The surface this nanobody covered, on a formyltransferase family protein from Nitrososphaerota, combined a largely polar patch of helices with neighbouring strands and loops bearing hydrophobic side chains. Every structure and outcome here was predicted, and no binding was measured.

Target sequence: MKYVLCAHRDWAKKLFVKLSKKYKSFILLENPKTLTFSYLEQIQPKYIFFPDWSWIIPSKIVNTFSCVCIHESNLPKFRGGSPLQNQIIRGITKTKSTAFIMNEKLDSGDILLQKDLSLEGSIDEIFDRMIENDFKIISEIINGKFSRRKQNGHPTVFKRRLPEQSELKNLNFSKLYLYNFIRMLSDPYPNAFIKIGKRKIVFKNANFDGKNLHCEVSIE

Starting nanobody: QVQLQESGGGLVQAGGSLRLSCAASGNTSGIVLMGWYRQAPGKEREFVASIIPTGDPTYADSVKGRFTISRDNAKNTVYLQMNSLKPEDTAVYYCAVRVNPRSPTALFDFYWGQGTQVTVSS

This is the structural model for those sequences.
């Protein structure tokens, strides 16, 4: 029995390593050019999982194979790109890891499983919680421990953030807002910055103790 | 569940032709793919050809131009026309279907036929 994981960020490759220790028949695809219908026909995977995939999947694939996406929101809210950032910037601290069966419509397929996901702390801490959630979700799906249900409620959709959106025009925001803005854009995301004259101040490693916001900066 | 009934295998001389048929029965409304695979002795099972409900076929490179897959949606039957057969085409040919059961506890699944022997003599 073969399974495919489509992922390209480092956190999702760590998830692959963890899955490979438990399931010997996992195959990693990192490049959208390797995800082809003919290759999938040759290997005949039972499930194709997408914990971290930024490219459109051809309709022939989603209509023919069991394509399971894991998205970091309480779907149907926050469909589309940059779900972590679009929630964190809005002050959301509790969300879901949602597994759903893909179809031709953006993030709208039937939900299979959800797990609680905290958006507190650093991006790296959030990624670690995502790895734990996704490992459990994928394991439960492989073991048949899921039930399909339609998404209910009014959807919201957001575009993927662009690097120019990492610019702060000024610092006239609450310390909590600045904390969220800086931490949601930690590596590997385009880091938060402010332009002062010919220089660019890049913000890193934000920590907020409820009174003061601390961070490291690089002057470029 | 889906049941598959294959026919059309046999012995043929190199350069000859055969036509394989596979009829699907049972809960066929969820079929999203019908296809053919083959397994030669000592080798792994390999993809040959497939066709989706809209009639768009896919072929392995080794059979392009020689084999033609088609389907009759009303009969839930897939056909493989094999022309210009070579000894290397000798294998057990398996019909397969992929099914979306559209139920709350099931995802897509894959059903295999029993296989039919194709032998191409030189």
């Amino acid at each position: 029995m073969k399974y495919v994981l489509c992922a390209h960020r480092d956190w999702a490759k760590k998830l692959f390593v963890k899955l490979s220790k438990k399931y010997k028949s996992f195959i990693l695809l990192e490049n959208p050019k390797t995800l082809t219908f003919s290759y999938l026909e040759q290997i005949q995977p039972k499930y194709i999982f997408f914990p971290d995939w930024s490219w459109i999947i051809p309709s022939k694939i989603v209509n023919t194979f069991s394509c399971v996406c894991i998205h970091e929101s309480n779907l149907p809210k926050f469909r589309g790109g940059s779900p972590l950032q679009n929630q964190i910037i809005r002050g959301i601290t509790k969300t879901k890891s949602t597994a759903f069966i893909m179809n031709e419509k953006l993030d709208s397929g039937d939900i299979l499983l959800q797990k609680d996901l905290s958006l507190e702390g650093s991006i790296d801490e959030i990624f670690d919680r995502m790895i734990e959630n996704d490992f459990k979700i994928i394991s439960e799906i492989i073991n048949g421990k899921f039930s399909r249900r339609k998404q209910n409620g009014h959807p919201t959709v957001f575009k993927r953030r662009l690097p120019e959106q990492s610019e702060l025009k000024n610092l006239n925001f609450s310390k909590l807002y600045l904390y969220n803005f800086i931490r949601m854009l930690s590596d590997p995301y385009p880091n938060a910055f402010i332009k002062i004259g010919k220089r660019k101040i890049v913000f890193k490693n934000a920590n907020f103790d409820g009174k003061n916001l601390h961070c490291e900066v690089s002057i470029e | 569940q889906v049941q598959l009934q294959e026919s059309g295998g046999g012995l043929v001389q190199a350069g000859g032709s055969l036509r394989l048929s596979c009829a699907a029965s049972g809960n066929t409304s969820g079929i999203v793919l019908m296809g053919w695979y083959r397994q030669a002795p000592g080798k792994e099972r390999e993809f040959v050809a497939s066709i989706i409900p809209t009639g768009d076929p896919t072929y392995a490179d080794s059979v392009k131009g020689r084999f033609t897959i088609s389907r009759d949606n009303a009969k839930n039957t897939v056909y493989l026309q094999m022309n210009s057969l070579k000894p290397e085409d000798t294998a057990v040919y398996y019909c397969a279907v992929r099914v979306n059961p559209r139920s709350p506890t099931a995802l897509f699944d894959f059903y295999w036929g029993q296989g039919t022997q194709v032998t191409v003599s030189s």

Numbering is sequential along each chain rather than by an antibody scheme, and all mutations were in the binder.

At the start, binder Y37 and S50 hydrogen-bonded to target E41, while I52, D56 and T58 of the binder's CDR2 gathered around target K60. In CDR3, L107 lay against a mostly hydrophobic patch including target Y47, I101, L112 and F146, and binder F108 covered target N63 to S66. Each variant was built on the template, meaning the best design up to that point.

With S103→R, the binder was predicted to bind better. This CDR3 serine had only grazed target R148, whereas arginine reached target D110 for a salt bridge and lay against target R148 and K150. Those gains apparently outweighed the nearby like charges and binder L107's lost contact with target I101 and L112. The variant became the template.

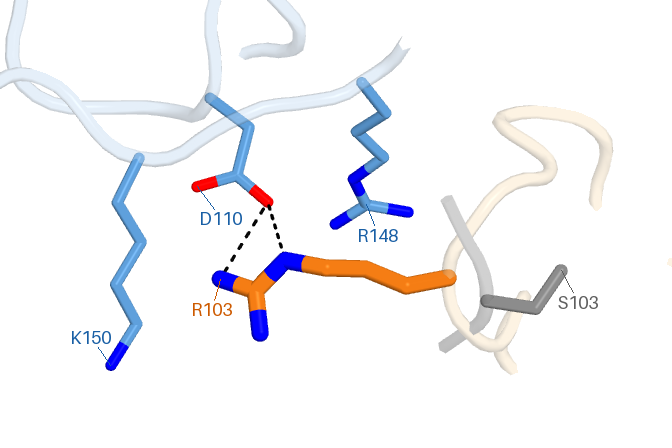
S103→R beside target D110, R148 and K150, with the old side chain gray, the new one orange and target residues blue. In every panel, a dashed line is a polar contact in that particular model; the text counts only contacts that most of the models share.

L33→Q/D56→Q/L107→D made predicted binding deteriorate sharply versus the template. In CDR1, Q33 traded packing on target F37 for a hydrogen bond to target E41 and contact with T64. Binder Q56 reduced the salt bridge with target K60 to a hydrogen bond, and binder D107 gave up packing on target K46 and Y47, making only a backbone hydrogen bond to K46. The pose shifted too. Putting a carboxylate on a greasy surface was a plausible cost, though no mutation was tested alone.

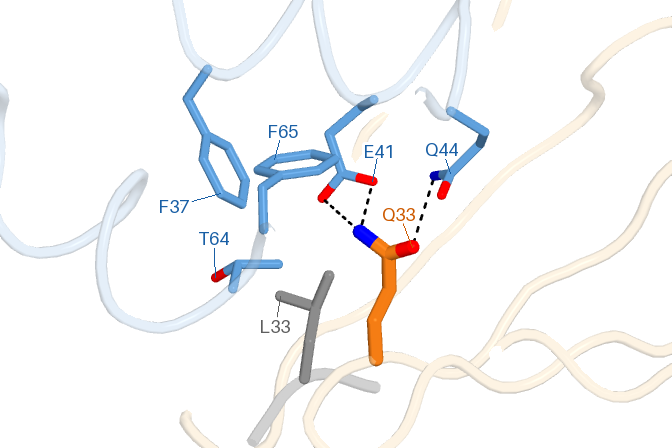
L33→Q near target F37, E41 and T64.

In the V32→A/Y59→L/L107→Q variant, the binder's modelled hold was far weaker. Previously, binder V32 in CDR1 had rested on target T64, binder Y59 in CDR2 had brushed target S38, and binder L107 had leaned on target K46 and Y47. The variant could not be placed reliably, so lost hydrophobic packing was only a guess at the cause.

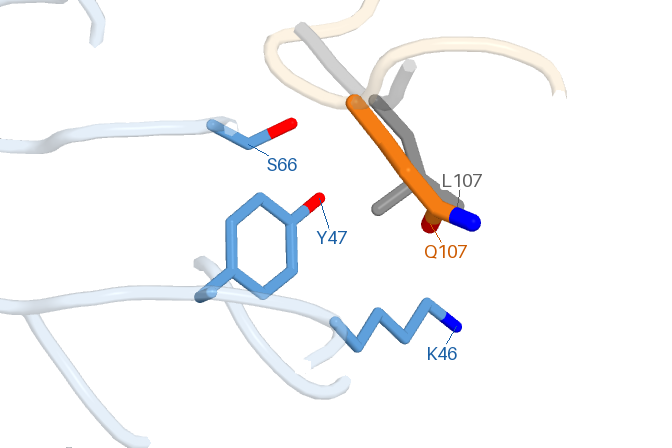
L107→Q with target K46, Y47 and S66.

Once N100→R/F110→R was made, the binder was expected to bind better. Neither residue at CDR3 position 100 held a consistent target contact. Binder F110 had simply lain against target Q44, and arginine kept that packing while adding a hydrogen bond, a sensible match for an amide. That was the visible gain, although R100 may have contributed. Both mutations entered the template.

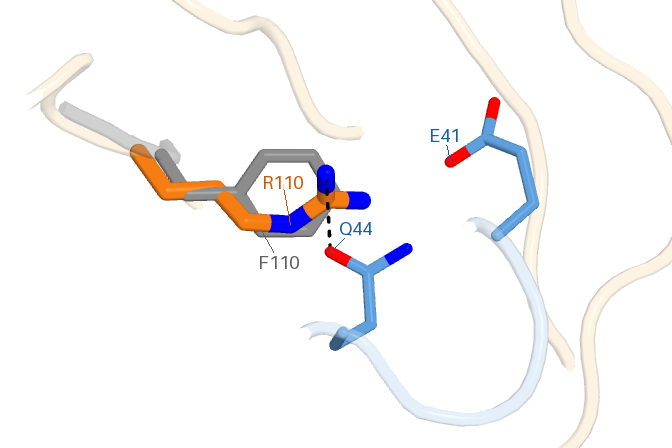
F110→R with target E41 and Q44.

R98→G caused predicted binding to fall far below the template's. The CDR3 arginine had hydrogen-bonded to target Q44 and pressed against target F65, and glycine made no lasting contact. Further along the loop, binder R103 lost its salt bridge to target D110. New contacts from binder Y37 and R100 did not compensate, suggesting that R98 both gripped the target and helped position the loop.

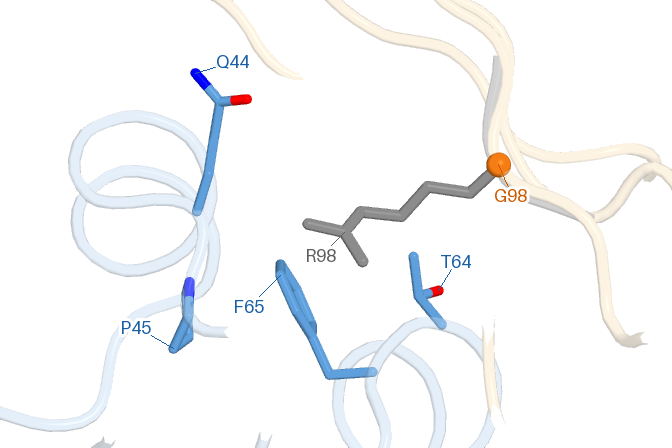
R98→G near target Q44, T64 and F65.

In the T58→L variant, the computed hold on the target was much weaker. Threonine had done double duty in CDR2, touching target F37 and S38 while hydrogen-bonding to target K60. No dependable pose emerged for leucine, but its missing hydroxyl and extra bulk were both plausible liabilities.

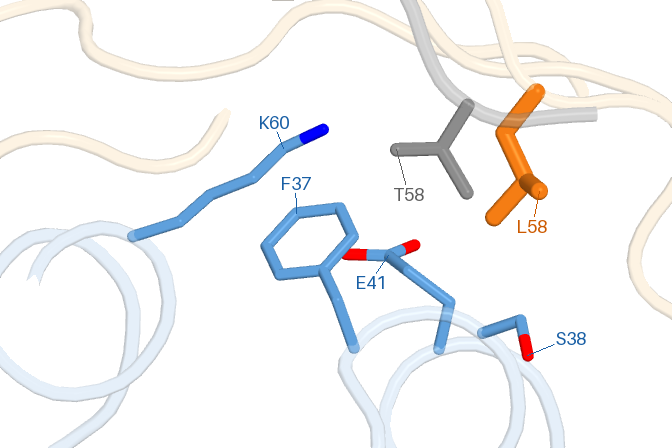
T58→L among target F37, S38, E41 and K60.

With L33→S/P101→E/D109→E, the binder was predicted to bind better. Binder S33 exchanged leucine's packing on target F37 and T64 for a hydrogen bond to target E41. In CDR3, E101 made a backbone hydrogen bond to target R148, which proline had hardly reached. Binder E109 formed a salt bridge with target K46 where aspartate had found no regular partner, probably thanks to its extra methylene. Binder R103 lost its salt bridge to target D110 along the way. The credit could not be divided, and all three mutations were carried forward.

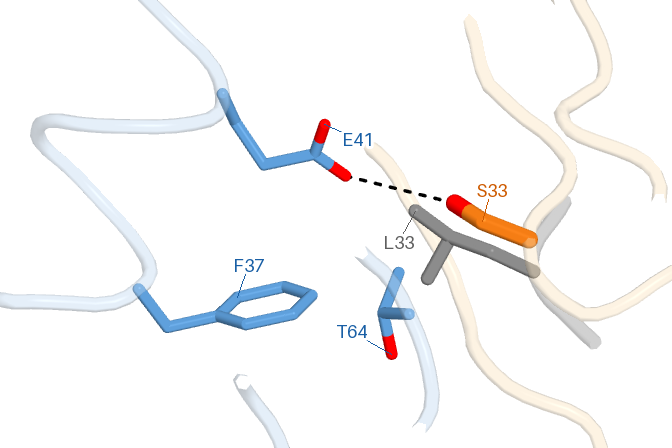
L33→S with target F37, E41 and T64.

I52→Y/R103→Q/E109→D brought a steep decline in predicted binding. In the template, binder I52 had packed against target K60, binder R103 had made a backbone hydrogen bond to target R148, and binder E109 had paired with target K46. Tyrosine may have crowded CDR2, or the shorter acid may have fallen out of reach, but without a trustworthy pose neither idea could be checked.

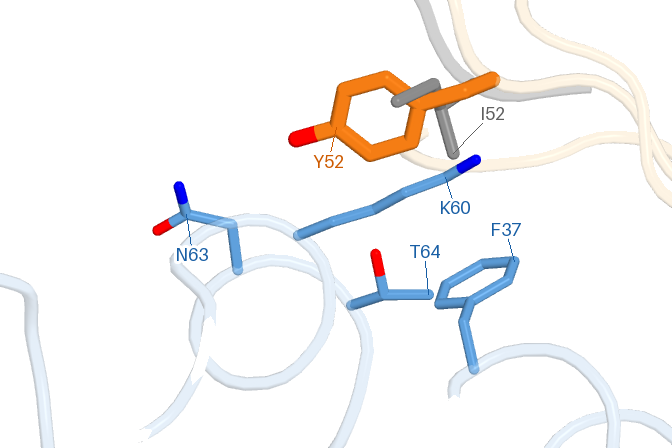
I52→Y near target F37, K60, N63 and T64.

In the V32→E/D56→Q/E109→D variant, the modelled grip was far weaker. Binder E32 merely skimmed target N63 and T64, where valine had sat against T64. The salt bridges from binder D56 to target K60 and from binder E109 to target K46 disappeared, as did hydrogen bonds from binder S33, T58 and E101. Losses spread across all three CDRs probably added up.

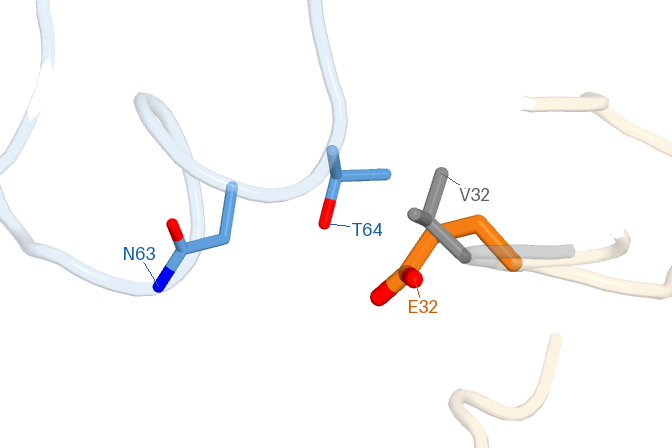
V32→E beside target N63 and T64.

When R98→L/L107→F/R110→L was introduced, the binder was expected to bind far worse. By then, binder R98 had been forming a salt bridge with target E41, binder L107 had settled back onto the whole hydrophobic patch, and binder R110 had kept its hydrogen bond to target Q44. Leucines could not supply those polar contacts, and phenylalanine may have been too bulky. With no reliable placement of the variant, the cause stayed uncertain.

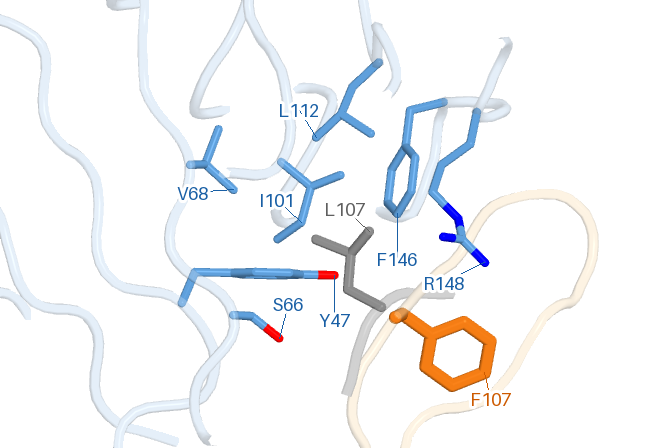
L107→F, with the variant laid onto the earlier design's pose, near target Y47, I101, L112 and F146.

R110→N left predicted binding about level with the template. Asparagine preserved the hydrogen bond to target Q44 but not the packing, and binder R98 slipped off target T64. This suggested that hydrogen bonding mattered more than length or charge at this CDR3 position. The template kept arginine.

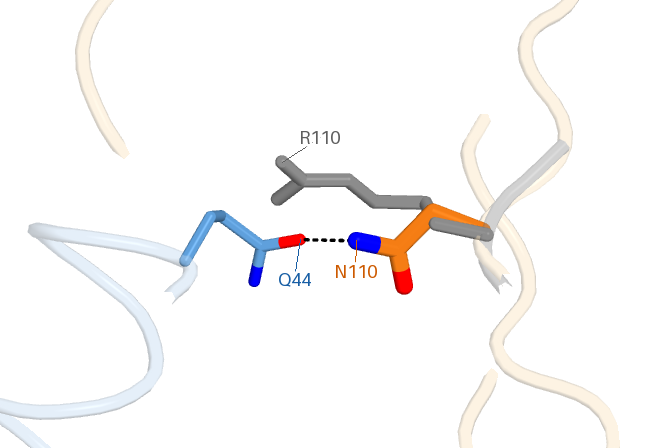
R110→N beside target Q44.

In the S33→R/E109→A variant, the computed hold was much weaker. Binder R33 turned serine's hydrogen bond with target E41 into a salt bridge and touched target T64. However, binder A109 could not pair with target K46, and binder F108 lost contact with target N63. The new bridge may have added little because binder R98 had already been serving that glutamate, but either mutation could have caused the drop.

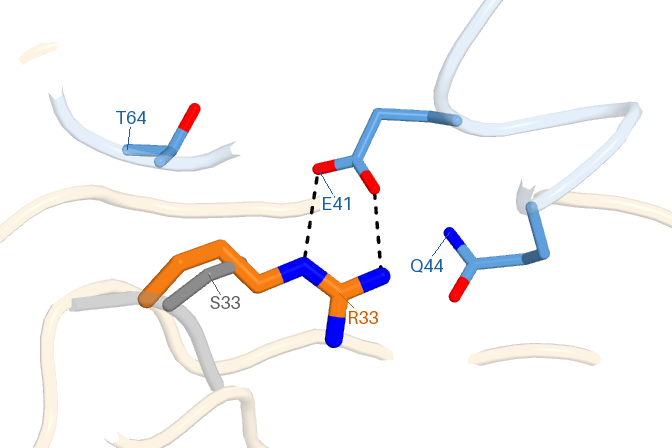
S33→R with target E41, Q44 and T64.

With P104→W, the binder was predicted to bind far worse. The proline's backbone had hydrogen-bonded to the backbone of target R148. Tryptophan packed against that arginine instead, and binder E101, R102 and A106 also lost their backbone hydrogen bonds to it. Proline probably held CDR3 in a shape that presented its main chain to the target, which a large side chain could not make up for.

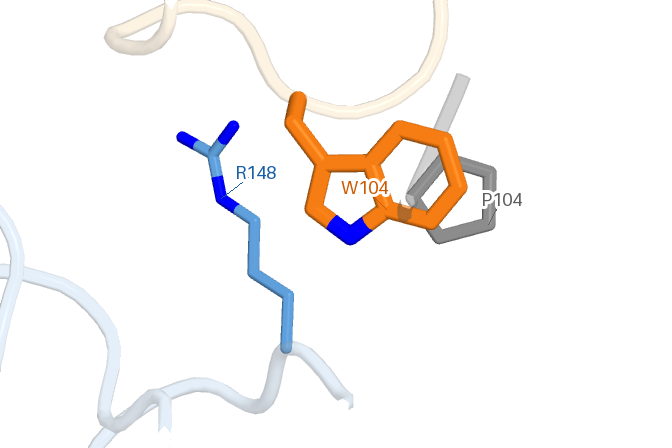
P104→W at target R148, with the old binder laid onto the new pose.

S33→D/P104→T made modelled binding deteriorate greatly versus the template. Binder D33 put a negative charge beside target E41, where serine had offered a hydrogen bond, although it did contact target T64. Binder T104 scarcely met target R148, and the backbone hydrogen bonds from binder residues 101 to 104 were gone. Charge repulsion and an altered loop shape were both likely contributors.

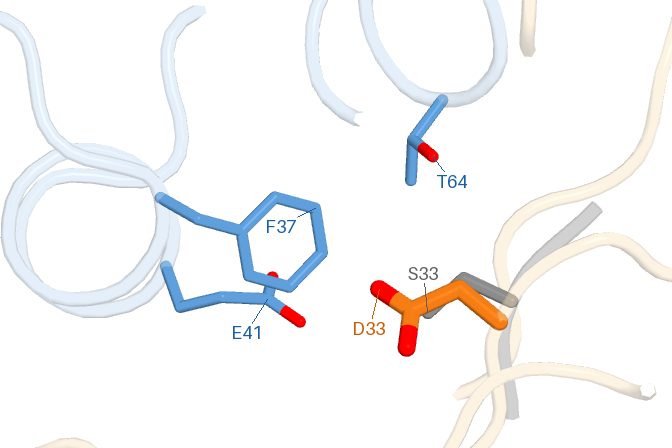
S33→D near target F37, E41 and T64.

In the S50→K variant, the binder's predicted hold was far weaker. This CDR2 serine had hydrogen-bonded to target E41. Lysine could in principle pair with a glutamate, but no credible pose was found. Its length may have been hard to fit where binder S33, Y37 and R98 already converged.

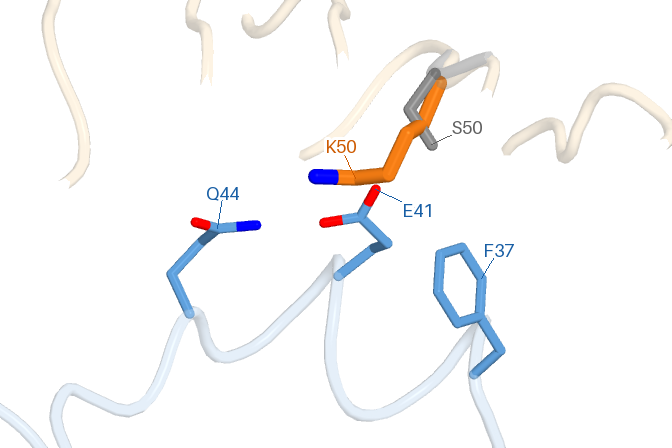
S50→K, with the variant laid onto the earlier design's pose, near target F37, E41 and Q44.

The best design overall carried L33→S/N100→R/P101→E/S103→R/D109→E/F110→R. It was predicted to bind far better than the starting nanobody, and its interface was modelled with confidence.

Final sequence: QVQLQESGGGLVQAGGSLRLSCAASGNTSGIVSMGWYRQAPGKEREFVASIIPTGDPTYADSVKGRFTISRDNAKNTVYLQMNSLKPEDTAVYYCAVRVRERRPTALFERYWGQGTQVTVSS

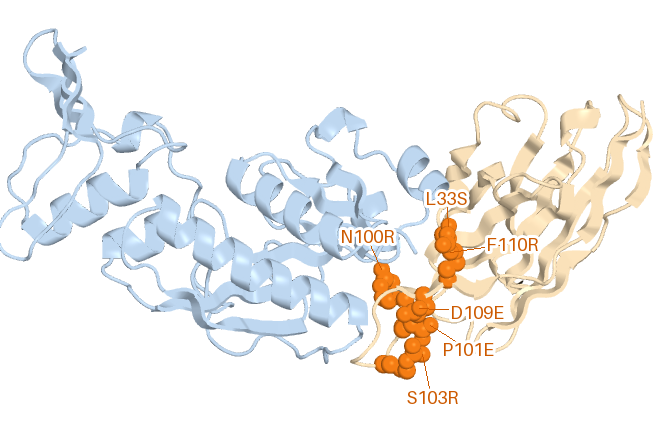
The final complex, with the target pale blue, the binder pale orange and side chains that differ from the start as orange spheres.

For this target, the predictions favored surrounding target E41 with hydroxyls from binder S33, Y37 and S50, plus the positive charge of binder R98. They also favored acids that could reach the target's lysines, with binder D56 at target K60 and binder E109 at target K46, though neither was tested alone. Binder position 58 did best with threonine's mix of packing and hydrogen bonding, while either arginine or asparagine at binder position 110 served target Q44.

Elsewhere in CDR3, the favored arrangement kept R103 and P104 in a loop whose backbone engaged target R148, with binder L107 on the hydrophobic patch and binder F108, which was never varied, beside it. The clearest things to avoid, each predicted to be very costly alone, were the binder mutations S50→K, T58→L, R98→G and P104→W. Combined mutations argued more tentatively against a large or charged residue at binder position 33, and against a polar or aromatic replacement for binder L107.